Target, a hemerythrin domain-containing protein from unclassified Nocardioides: MNEAPRDTTLAATTPMEALEREHQEVDAGLEYFVAHGIAGAPQLRTALAALRRHIFVEEECLFPMLQDPALRMPLFVMLTEHRDLWRTMEEIDAALDGEGSSDRLQALGRTLLAQLDRHNSKEEPIIYAHAATSLPPEAAASLTETIATIEVPAGWSPATDD

Starting binder, an antibody Fv with a heavy and a light chain: VH: EVQLVESGPGLVKPSETLSLTCTVSRFSIRRLYWTWIRQPPGKGLEWIGGINSVGITSYSSWAKSRVTISVDTSKNQFSLKLSSVTAADTAVYYCARLGLIPGFYIIQFGLWGQGTLVTVSS VL: DIQMTQSPSSLSASVGDRVTITCQSIKSIRFNSLGWYQQKPGKAPKLLIYEASSLQSGVPSRFSGSGSGTDFTLTISSLQPEDFATYYCAGIDFYTGKATFGQGTKVEIK

Computed backbone of the complex, before any changes:
Amino acid sequence: MNEAPRDTTLAATTPMEALEREHQEVDAGLEYFVAHGIAGAPQLRTALAALRRHIFVEEECLFPMLQDPALRMPLFVMLTEHRDLWRTMEEIDAALDGEGSSDRLQALGRTLLAQLDRHNSKEEPIIYAHAATSLPPEAAASLTETIATIEVPAGWSPATDD
Amino acid sequence: EVQLVESGPGLVKPSETLSLTCTVSRFSIRRLYWTWIRQPPGKGLEWIGGINSVGITSYSSWAKSRVTISVDTSKNQFSLKLSSVTAADTAVYYCARLGLIPGFYIIQFGLWGQGTLVTVSS
Amino acid sequence: DIQMTQSPSSLSASVGDRVTITCQSIKSIRFNSLGWYQQKPGKAPKLLIYEASSLQSGVPSRFSGSGSGTDFTLTISSLQPEDFATYYCAGIDFYTGKATFGQGTKVEIK
Repeated sequence: MNEAPRDTTLAATTPMEALEREHQEVDAGLEYFVAHGIAGAPQLRTALAALRRHIFVEEECLFPMLQDPALRMPLFVMLTEHRDLWRTMEEIDAALDGEGSSDRLQALGRTLLAQLDRHNSKEEPIIYAHAATSLPPEAAASLTETIATIEVPAGWSPATDD
Repeated sequence: EVQLVESGPGLVKPSETLSLTCTVSRFSIRRLYWTWIRQPPGKGLEWIGGINSVGITSYSSWAKSRVTISVDTSKNQFSLKLSSVTAADTAVYYCARLGLIPGFYIIQFGLWGQGTLVTVSS
Repeated sequence: DIQMTQSPSSLSASVGDRVTITCQSIKSIRFNSLGWYQQKPGKAPKLLIYEASSLQSGVPSRFSGSGSGTDFTLTISSLQPEDFATYYCAGIDFYTGKATFGQGTKVEIK
């Protein structure tokens, strides 16, 4: 039975509230997978796609707009953690393709949740709180549209040390 | 397995520039934050400053006017230059990584070089 | 800059004793970005405790850290012969990456 969806027009909220909702949605999908094992693989795949898209929006759209010197070290930490999240997601993909055991896949899922908890607990009060007060209205509106519409280019990955 | 090794002259004349290089092996310097810490003989540890691979630096207040830290990603190295040295700059100099437990970013100095003594003397 | 005050500057203790070392910051340390380090003569410091209370891998469980905000404590529950060393706290400002070490505490055999 389809519940009438809670309003999915997150574009009516601030872009930071939309990004925080994406954190919650990713966490929920991963938690479902950890609780249900392989039966939750569709929710895991959806969560991974959402997380990859979320990281792309942050690195290519949000973080470049944040020029305050007080955010330099925090943003460096966020970028570093994004690479670690991405690596864990690649290991999950490999395990889903039959390169690992069901136990390994479950362990990777728990690892990703732990990484996200540490990442989001810093990102939300530091990066999102700062952006919510410092972005000009037109930049915030542009970001809201971007969150609603952008697709990740094929082959994109977080900034590398190459 | 990951190693940091300090190198450079052990003796520097007063008023000259102290110059050290830290070579990082088995880990890419393009990741994390790389620091210099010193210890004068018989005294405590003193943080100098650090740098990441894109050139974002932070320096202690006493270091700002005399210290330059730089990174060379092609050699997997970072360096320290301390200008206008005096006898007070005699110390063991350590490089250190602001480190991670694998998969988690931890804001502490988890990995250190063995240190190199630099003596400032005529 | 963060300013850290560590005490005592030295102490004498016997094997088996409980040892407590304190570290105070004038500025609250966010995200518990405080660590404890052990240094033996002629050696580089070694990280014992990170995030105020988390034990680094390979460090014996007799070491523990506690505290938050401005006041932090390192405890050695039962001192062993290999624990005679100098101990440092270090606070790191998450926003600037600036770090400050405490003055150190020398733990000597009684």

Let's begin with the site. Hemerythrin domains are typically helical bundles that bind iron. The surface that concerned us lay mostly on helices, with a loop at target Thr160, Asp161 and Asp162 beside it. It mixed greasy residues (Met73, Pro74, Phe76, Val77, Leu85, Ile126) with acids (Glu81, Asp84) and bases (Arg72, Arg87, Arg118, Lys122).

In the starting model, the heavy chain covered Met73, Phe76 and Val77 and reached the loop, while the light chain sat over Pro74, Lys122 and Ile126. Residue numbers simply count along each chain. Structures and binding effects alike were computed here; nothing was measured.

Each round was compared with the incumbent, the best design so far. At first, that was the starting design.

## Round 1: heavy Ile106Glu

The mutation was heavy Ile106Glu, in CDR-H3. It was disfavored by the calculation, and the incumbent stayed. Ile106 had only grazed target Arg118. Glutamate could in principle attract that arginine, but the model offered no trustworthy placement for it. Perhaps a charge was simply less welcome here than a greasy side chain.

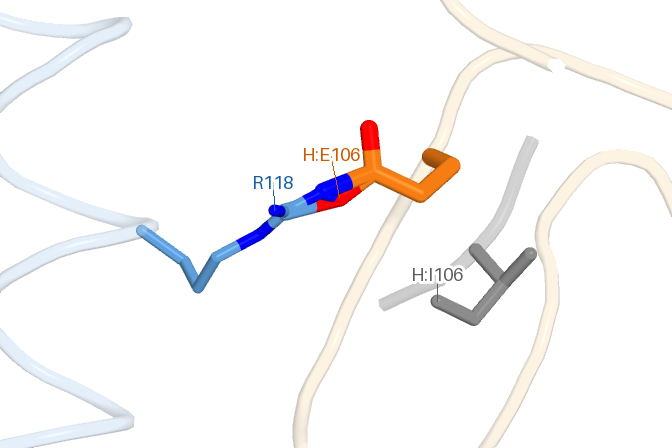
Heavy Ile106Glu beside target Arg118, with the old side chain in gray, the new one in orange and the target in blue. Here and below, any dashes link polar atoms that lie close in one sampled model; the text counts only contacts that most of the models share.

## Round 2: light Glu51Tyr and Phe94Leu

Two light-chain mutations came together: Glu51Tyr in CDR-L2 and Phe94Leu in CDR-L3. The pair scored below the incumbent and was dropped. Glu51 had formed a salt bridge with target Arg118, which an uncharged tyrosine cannot do. Phe94 had covered Pro74, Val77, Lys122 and Ile126. The lost charge pair may have mattered, but the round could not separate the two changes.

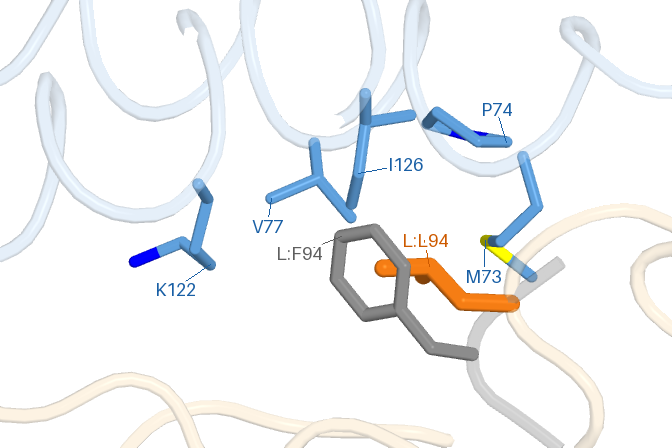
Light Phe94Leu, near target Met73, Pro74, Val77, Lys122 and Ile126.

## Round 3: heavy Tyr33Lys and Asn52Ser

Next came heavy Tyr33Lys in CDR-H1 with heavy Asn52Ser in CDR-H2. Predicted affinity fell, so neither was kept. Tyr33 had rested against target Met73, and Asn52 against Phe76. Neither new contact could be modelled reliably. A plausible reading is that a charged lysine suited greasy Met73 less well than an aromatic ring, though serine may have contributed.

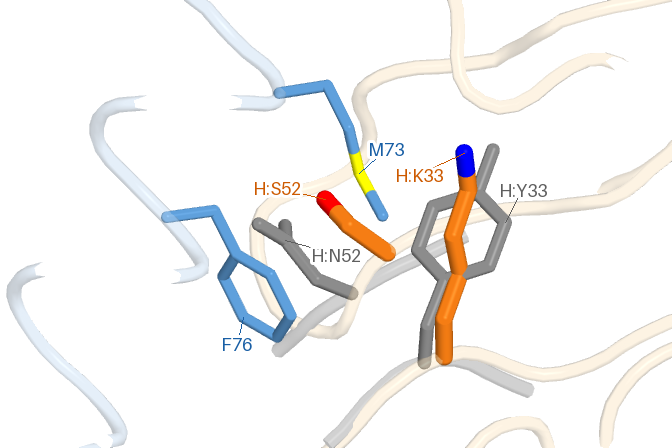
Heavy Tyr33Lys and Asn52Ser, near target Met73 and Phe76.

## Round 4: heavy Leu32Tyr and Gly103Asp

This round paired heavy Leu32Tyr, in CDR-H1, with heavy Gly103Asp, in CDR-H3. The result was a predicted loss, and the incumbent held. Leu32 had made only slight contact with target Phe76 and Thr80. Gly103 had given a hydrogen bond from its backbone to Gln115. Aspartate brings bulk and charge where glycine had no side chain, which may have disturbed that contact. The new arrangement was too uncertain to confirm it.

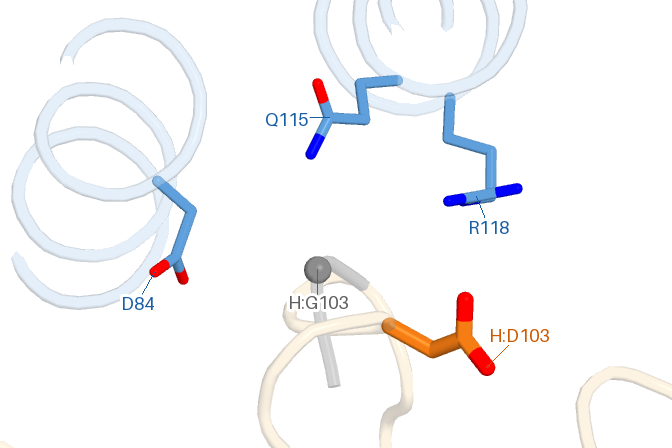
Heavy Gly103Asp, near target Asp84, Gln115 and Arg118.

## Round 5: heavy Arg30Lys and Leu32Thr

Both mutations sat in CDR-H1: heavy Arg30Lys and heavy Leu32Thr. The calculation again favored the incumbent. The Arg30 side chain had hydrogen-bonded to the backbone of target Asp161 and lain against that residue. Lysine keeps the positive charge, so charge alone does not account for the loss. Threonine is also more polar than the leucine that had skimmed Phe76 and Thr80. Which change hurt remained open.

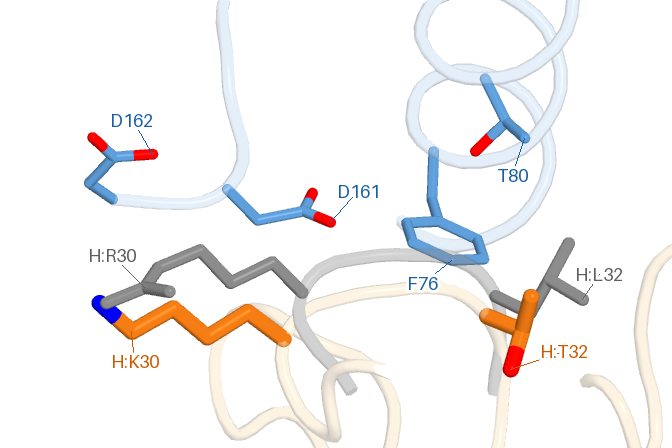
Heavy Arg30Lys and Leu32Thr, near target Phe76, Thr80, Asp161 and Asp162.

## Round 6: heavy Leu100Tyr and light Phe31Tyr

Here heavy Leu100Tyr, in CDR-H3, joined light Phe31Tyr, in CDR-L1. Together they scored below the incumbent and were set aside. Leu100 had no lasting contact with the target, whereas Phe31 had covered Lys122 and Ile126. Tyrosine keeps the ring but adds a polar hydroxyl, possibly a poorer match for Ile126. With no dependable model of the variant, that is only a suggestion.

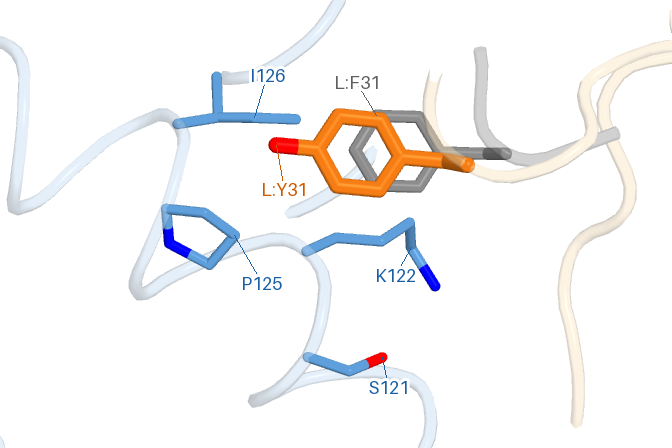
Light Phe31Tyr, near target Ser121, Lys122, Pro125 and Ile126.

## Round 7: heavy Arg30Tyr and Gly103Asn

Heavy Arg30Tyr, in CDR-H1, was combined with heavy Gly103Asn, in CDR-H3. Predicted affinity dropped, and the incumbent was unchanged. Tyrosine removed the positive charge beside target Asp161, a likely cost next to an acid. Asparagine also added a side chain at the glycine whose backbone had bonded to Gln115. Either could have contributed, and the modelled interface was not firm enough to tell.

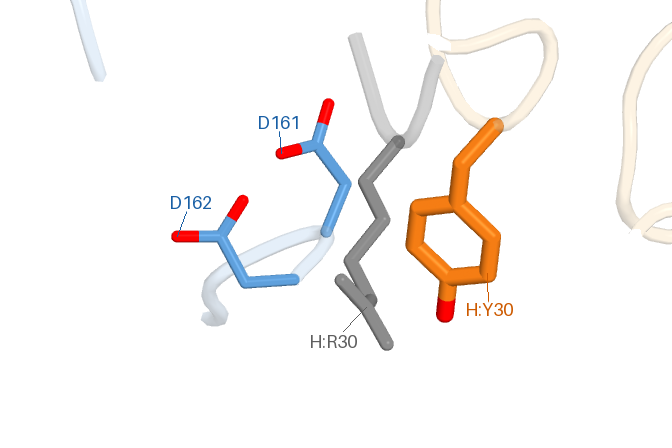
Heavy Arg30Tyr, near target Asp161 and Asp162.

## Round 8: light Phe94Ala and Thr96Ser

Two CDR-L3 mutations followed: light Phe94Ala and light Thr96Ser. They were disfavored by the calculation and not carried forward. Thr96 had no steady contact with the target. Phe94 had covered Pro74, Val77, Lys122 and Ile126, and alanine is much too small to cover as much. That lost surface is the likelier reason, although the pair was never split.

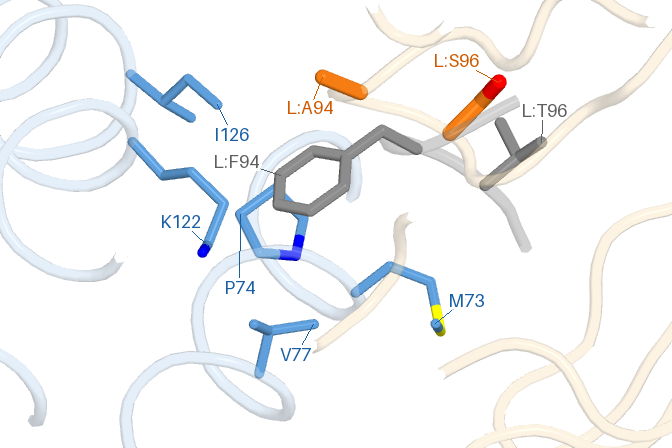
Light Phe94Ala and Thr96Ser, near target Met73, Pro74, Val77, Lys122 and Ile126.

## Round 9: heavy Leu98Tyr and Tyr105Asn

In CDR-H3, heavy Leu98Tyr arrived with heavy Tyr105Asn. This was a predicted loss, leaving the incumbent in place. Leu98 had just brushed target Met73. Tyr105 had leaned on Val77, while its backbone hydrogen-bonded to Arg118. Asparagine is smaller and more polar, so it probably offered Val77 less. The variant's own contacts could not be read with confidence.

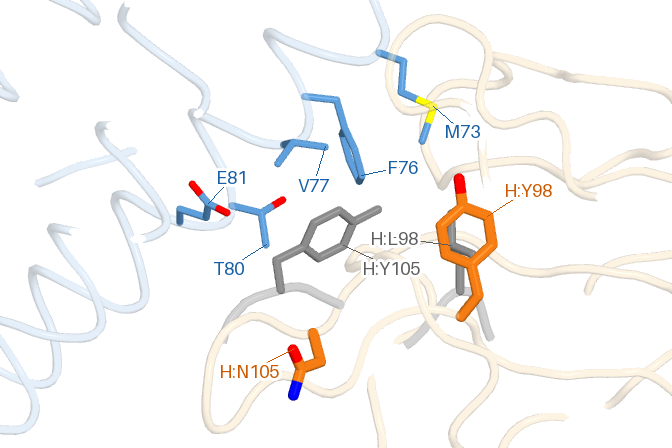
Heavy Tyr105Asn and Leu98Tyr, near target Met73, Phe76, Val77, Thr80 and Glu81.

## Round 10: heavy Asn52Val and Ile56Leu

Both mutations lay in CDR-H2: heavy Asn52Val and heavy Ile56Leu. The pair was favored by the calculation and became the new incumbent. Position 52 kept its contact with target Phe76 and added Met73. Position 56 kept Arg72 and likewise gained Met73. More greasy contact around Met73 fits the predicted gain, but the credit belonged to the pair.

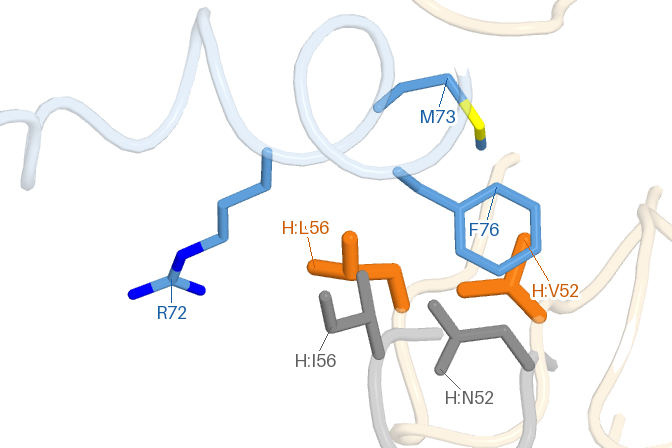
Heavy Ile56Leu and Asn52Val, near target Arg72, Met73 and Phe76.

## Round 11: heavy Tyr105Leu and Ile107Trp

CDR-H3 changed twice, with heavy Tyr105Leu and heavy Ile107Trp. Predicted affinity rose by a large margin, and both mutations were carried forward. Tyr105 gave up Val77, and Leu105 instead packed among Glu81, Asp84, Leu85 and Gln115. Ile107 had no steady contact; Trp107 covered Val77 and Thr80 and hydrogen-bonded to Glu81. A large aromatic side chain that can also hydrogen-bond seems well suited to that mixed patch. How the gain divided between the two was not tested here.

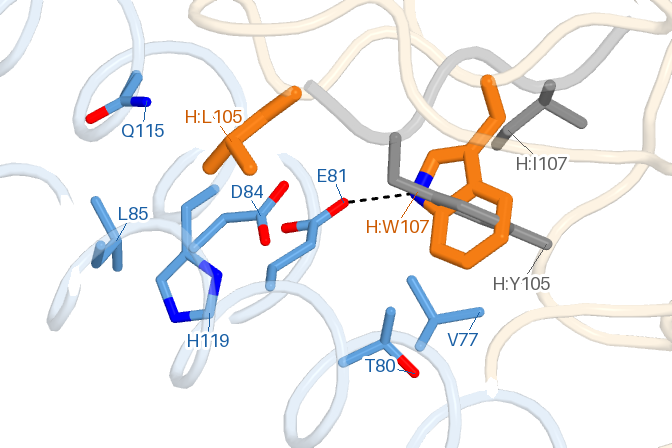
Heavy Tyr105Leu and Ile107Trp, near target Val77, Thr80, Glu81, Asp84, Leu85, Gln115 and His119.

## Round 12: heavy Gly110Ala and light Arg30Ser

Heavy Gly110Ala, in CDR-H3, was tried with light Arg30Ser, in CDR-L1. The pair scored far below the incumbent and was rejected. Gly110 touched nothing on the target before or after, and light Arg30 had only grazed Pro125 and Ile126. The visible damage was elsewhere: heavy Leu105 lost Glu81 and Asp84, and the Phe104 backbone lost its hydrogen bond to Arg118. The contacts show what went missing, but not which mutation caused it.

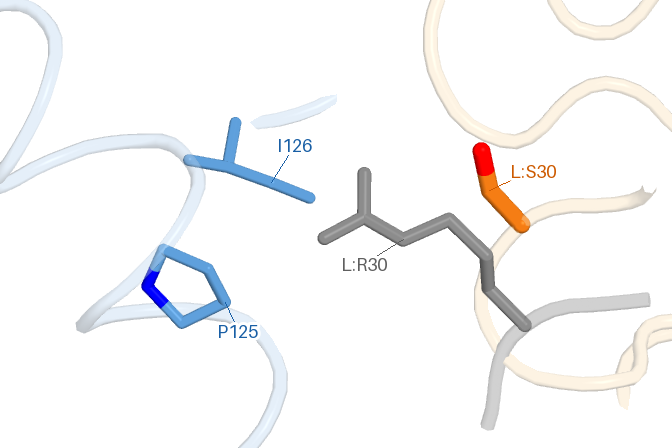
Light Arg30Ser, near target Pro125 and Ile126.

## Round 13: heavy Leu100Pro and light Phe94Leu

Heavy Leu100Pro, in CDR-H3, came with light Phe94Leu, in CDR-L3. The pair scored above the incumbent and replaced it. Leu100 had lightly touched Thr80 and Asp84; Pro100 settled against Thr80. In this incumbent, Phe94 had touched only Lys122, whereas Leu94 met both Val77 and Lys122. Extra greasy contact with Val77 may have helped. Phe94Leu had also been in the losing pair of round 2, so its value may depend on its partners.

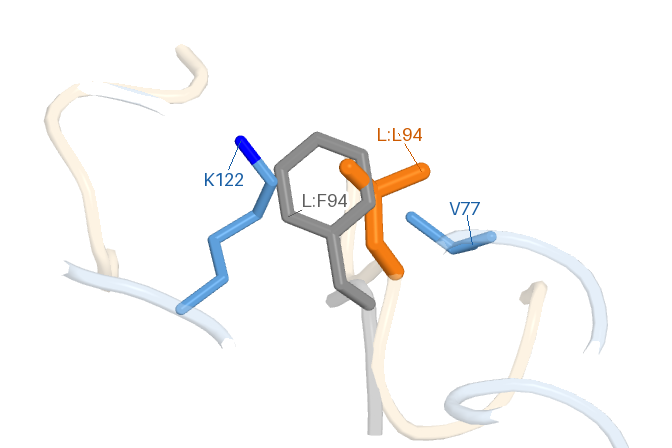
Light Phe94Leu, near target Val77 and Lys122.

## Round 14: heavy Arg31Tyr and Leu56Glu

This time heavy Arg31Tyr, in CDR-H1, accompanied heavy Leu56Glu, in CDR-H2. The calculation strongly disfavored them, and the incumbent stood. On paper there were attractions: Tyr31 left behind the like charges of target Arg83 and Arg87 and hydrogen-bonded to the Thr160 backbone, while Glu56 formed a salt bridge with Arg72. But position 56 lost Met73, perhaps because a charged side chain suits it poorly. That alone hardly explains so large a loss.

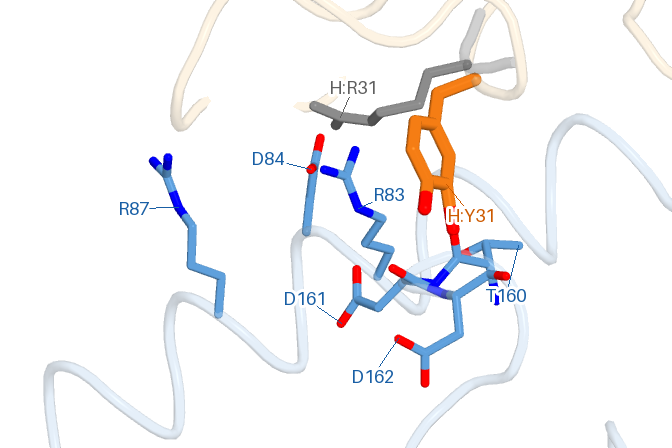
Heavy Arg31Tyr, near target Arg83, Asp84, Arg87, Thr160, Asp161 and Asp162.

## Round 15: heavy Leu105Lys

A single mutation followed, heavy Leu105Lys in CDR-H3. Predicted affinity fell sharply, and leucine was retained. Leu105 had packed against Glu81, Asp84, Leu85 and Gln115; Lys105 kept only Asp84. Opposite charge nearby did not make up for the change, probably because the charged chain was a poor substitute for leucine against Leu85.

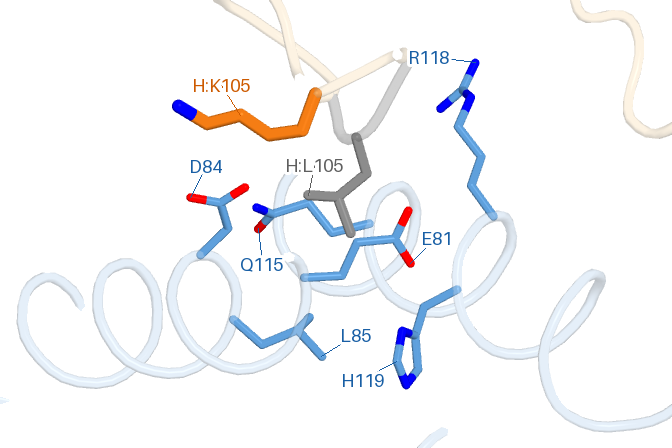
Heavy Leu105Lys, near target Glu81, Asp84, Leu85, Gln115, Arg118 and His119.

## Round 16: heavy Val52Asn

Heavy Val52Asn, in CDR-H2, restored the starting residue at that position. It was favored by the calculation and became the incumbent. Both side chains rested on Phe76, so the direct contact barely separates them. Around it, though, Tyr33 and Leu56 gained contact with Phe76, and the Arg30 backbone hydrogen-bonded to the backbone of Asp162. Those neighboring gains may account for the improvement.

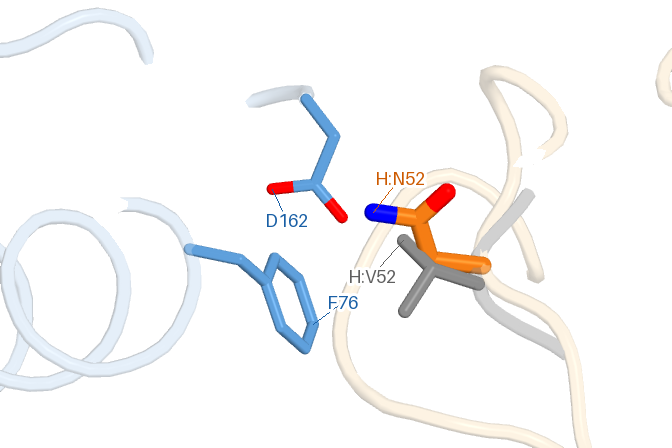
Heavy Val52Asn, near target Phe76 and Asp162.

## Where the design ended

The last incumbent was the best overall, and its predicted affinity was far above the start's. It carried heavy Ile56Leu, Leu100Pro, Tyr105Leu and Ile107Trp, plus light Phe94Leu.

Final binder, heavy and light chains: VH: EVQLVESGPGLVKPSETLSLTCTVSRFSIRRLYWTWIRQPPGKGLEWIGGINSVGLTSYSSWAKSRVTISVDTSKNQFSLKLSSVTAADTAVYYCARLGPIPGFLIWQFGLWGQGTLVTVSS VL: DIQMTQSPSSLSASVGDRVTITCQSIKSIRFNSLGWYQQKPGKAPKLLIYEASSLQSGVPSRFSGSGSGTDFTLTISSLQPEDFATYYCAGIDLYTGKATFGQGTKVEIK

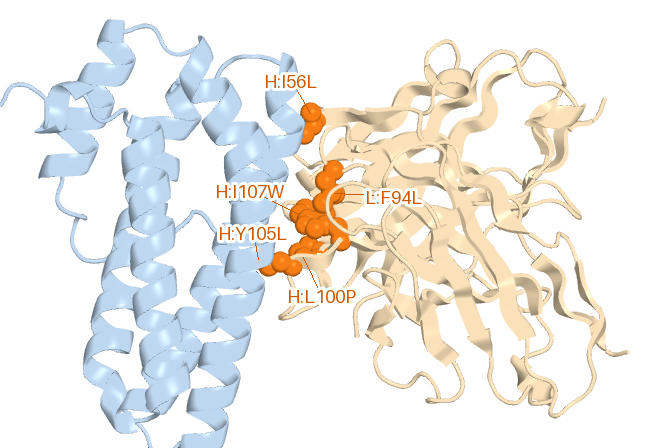
The whole final complex, with the target in pale blue, the binder in pale orange and the side chains that differ from the start as orange spheres.

## What this target wants from a binder

The predictions favor a greasy heavy-chain core. Position 105 gives the clearest lesson: leucine suited the patch around Leu85, and lysine alone was a large predicted loss. Tryptophan at 107 fits beside it, covering Val77 and Thr80 and bonding to Glu81, though it was only tested alongside Tyr105Leu. Isoleucine at 106 was preferred to glutamate.

Around Met73 and Phe76, the predictions favor tyrosine at heavy 33, leucine at 56 and, in the final setting, asparagine at 52. Valine at 52 had been part of an earlier gain, so the best choice there depends on its surroundings. Proline at heavy 100 also belonged to a winning pair.

At the loop, arginine at heavy 30 outlasted lysine and tyrosine, each tested with a partner. On the light chain, the predictions support phenylalanine at 31 over Lys122 and Ile126, glutamate at 51 to pair with Arg118, and leucine at 94 in the final setting.

As for what to avoid, charge in the greasy contacts is the main risk, even where an opposite charge lies nearby. Side chains at heavy Gly103 also look unwise, as does shrinking light 94 to alanine, but those warnings come from paired mutations and remain tentative.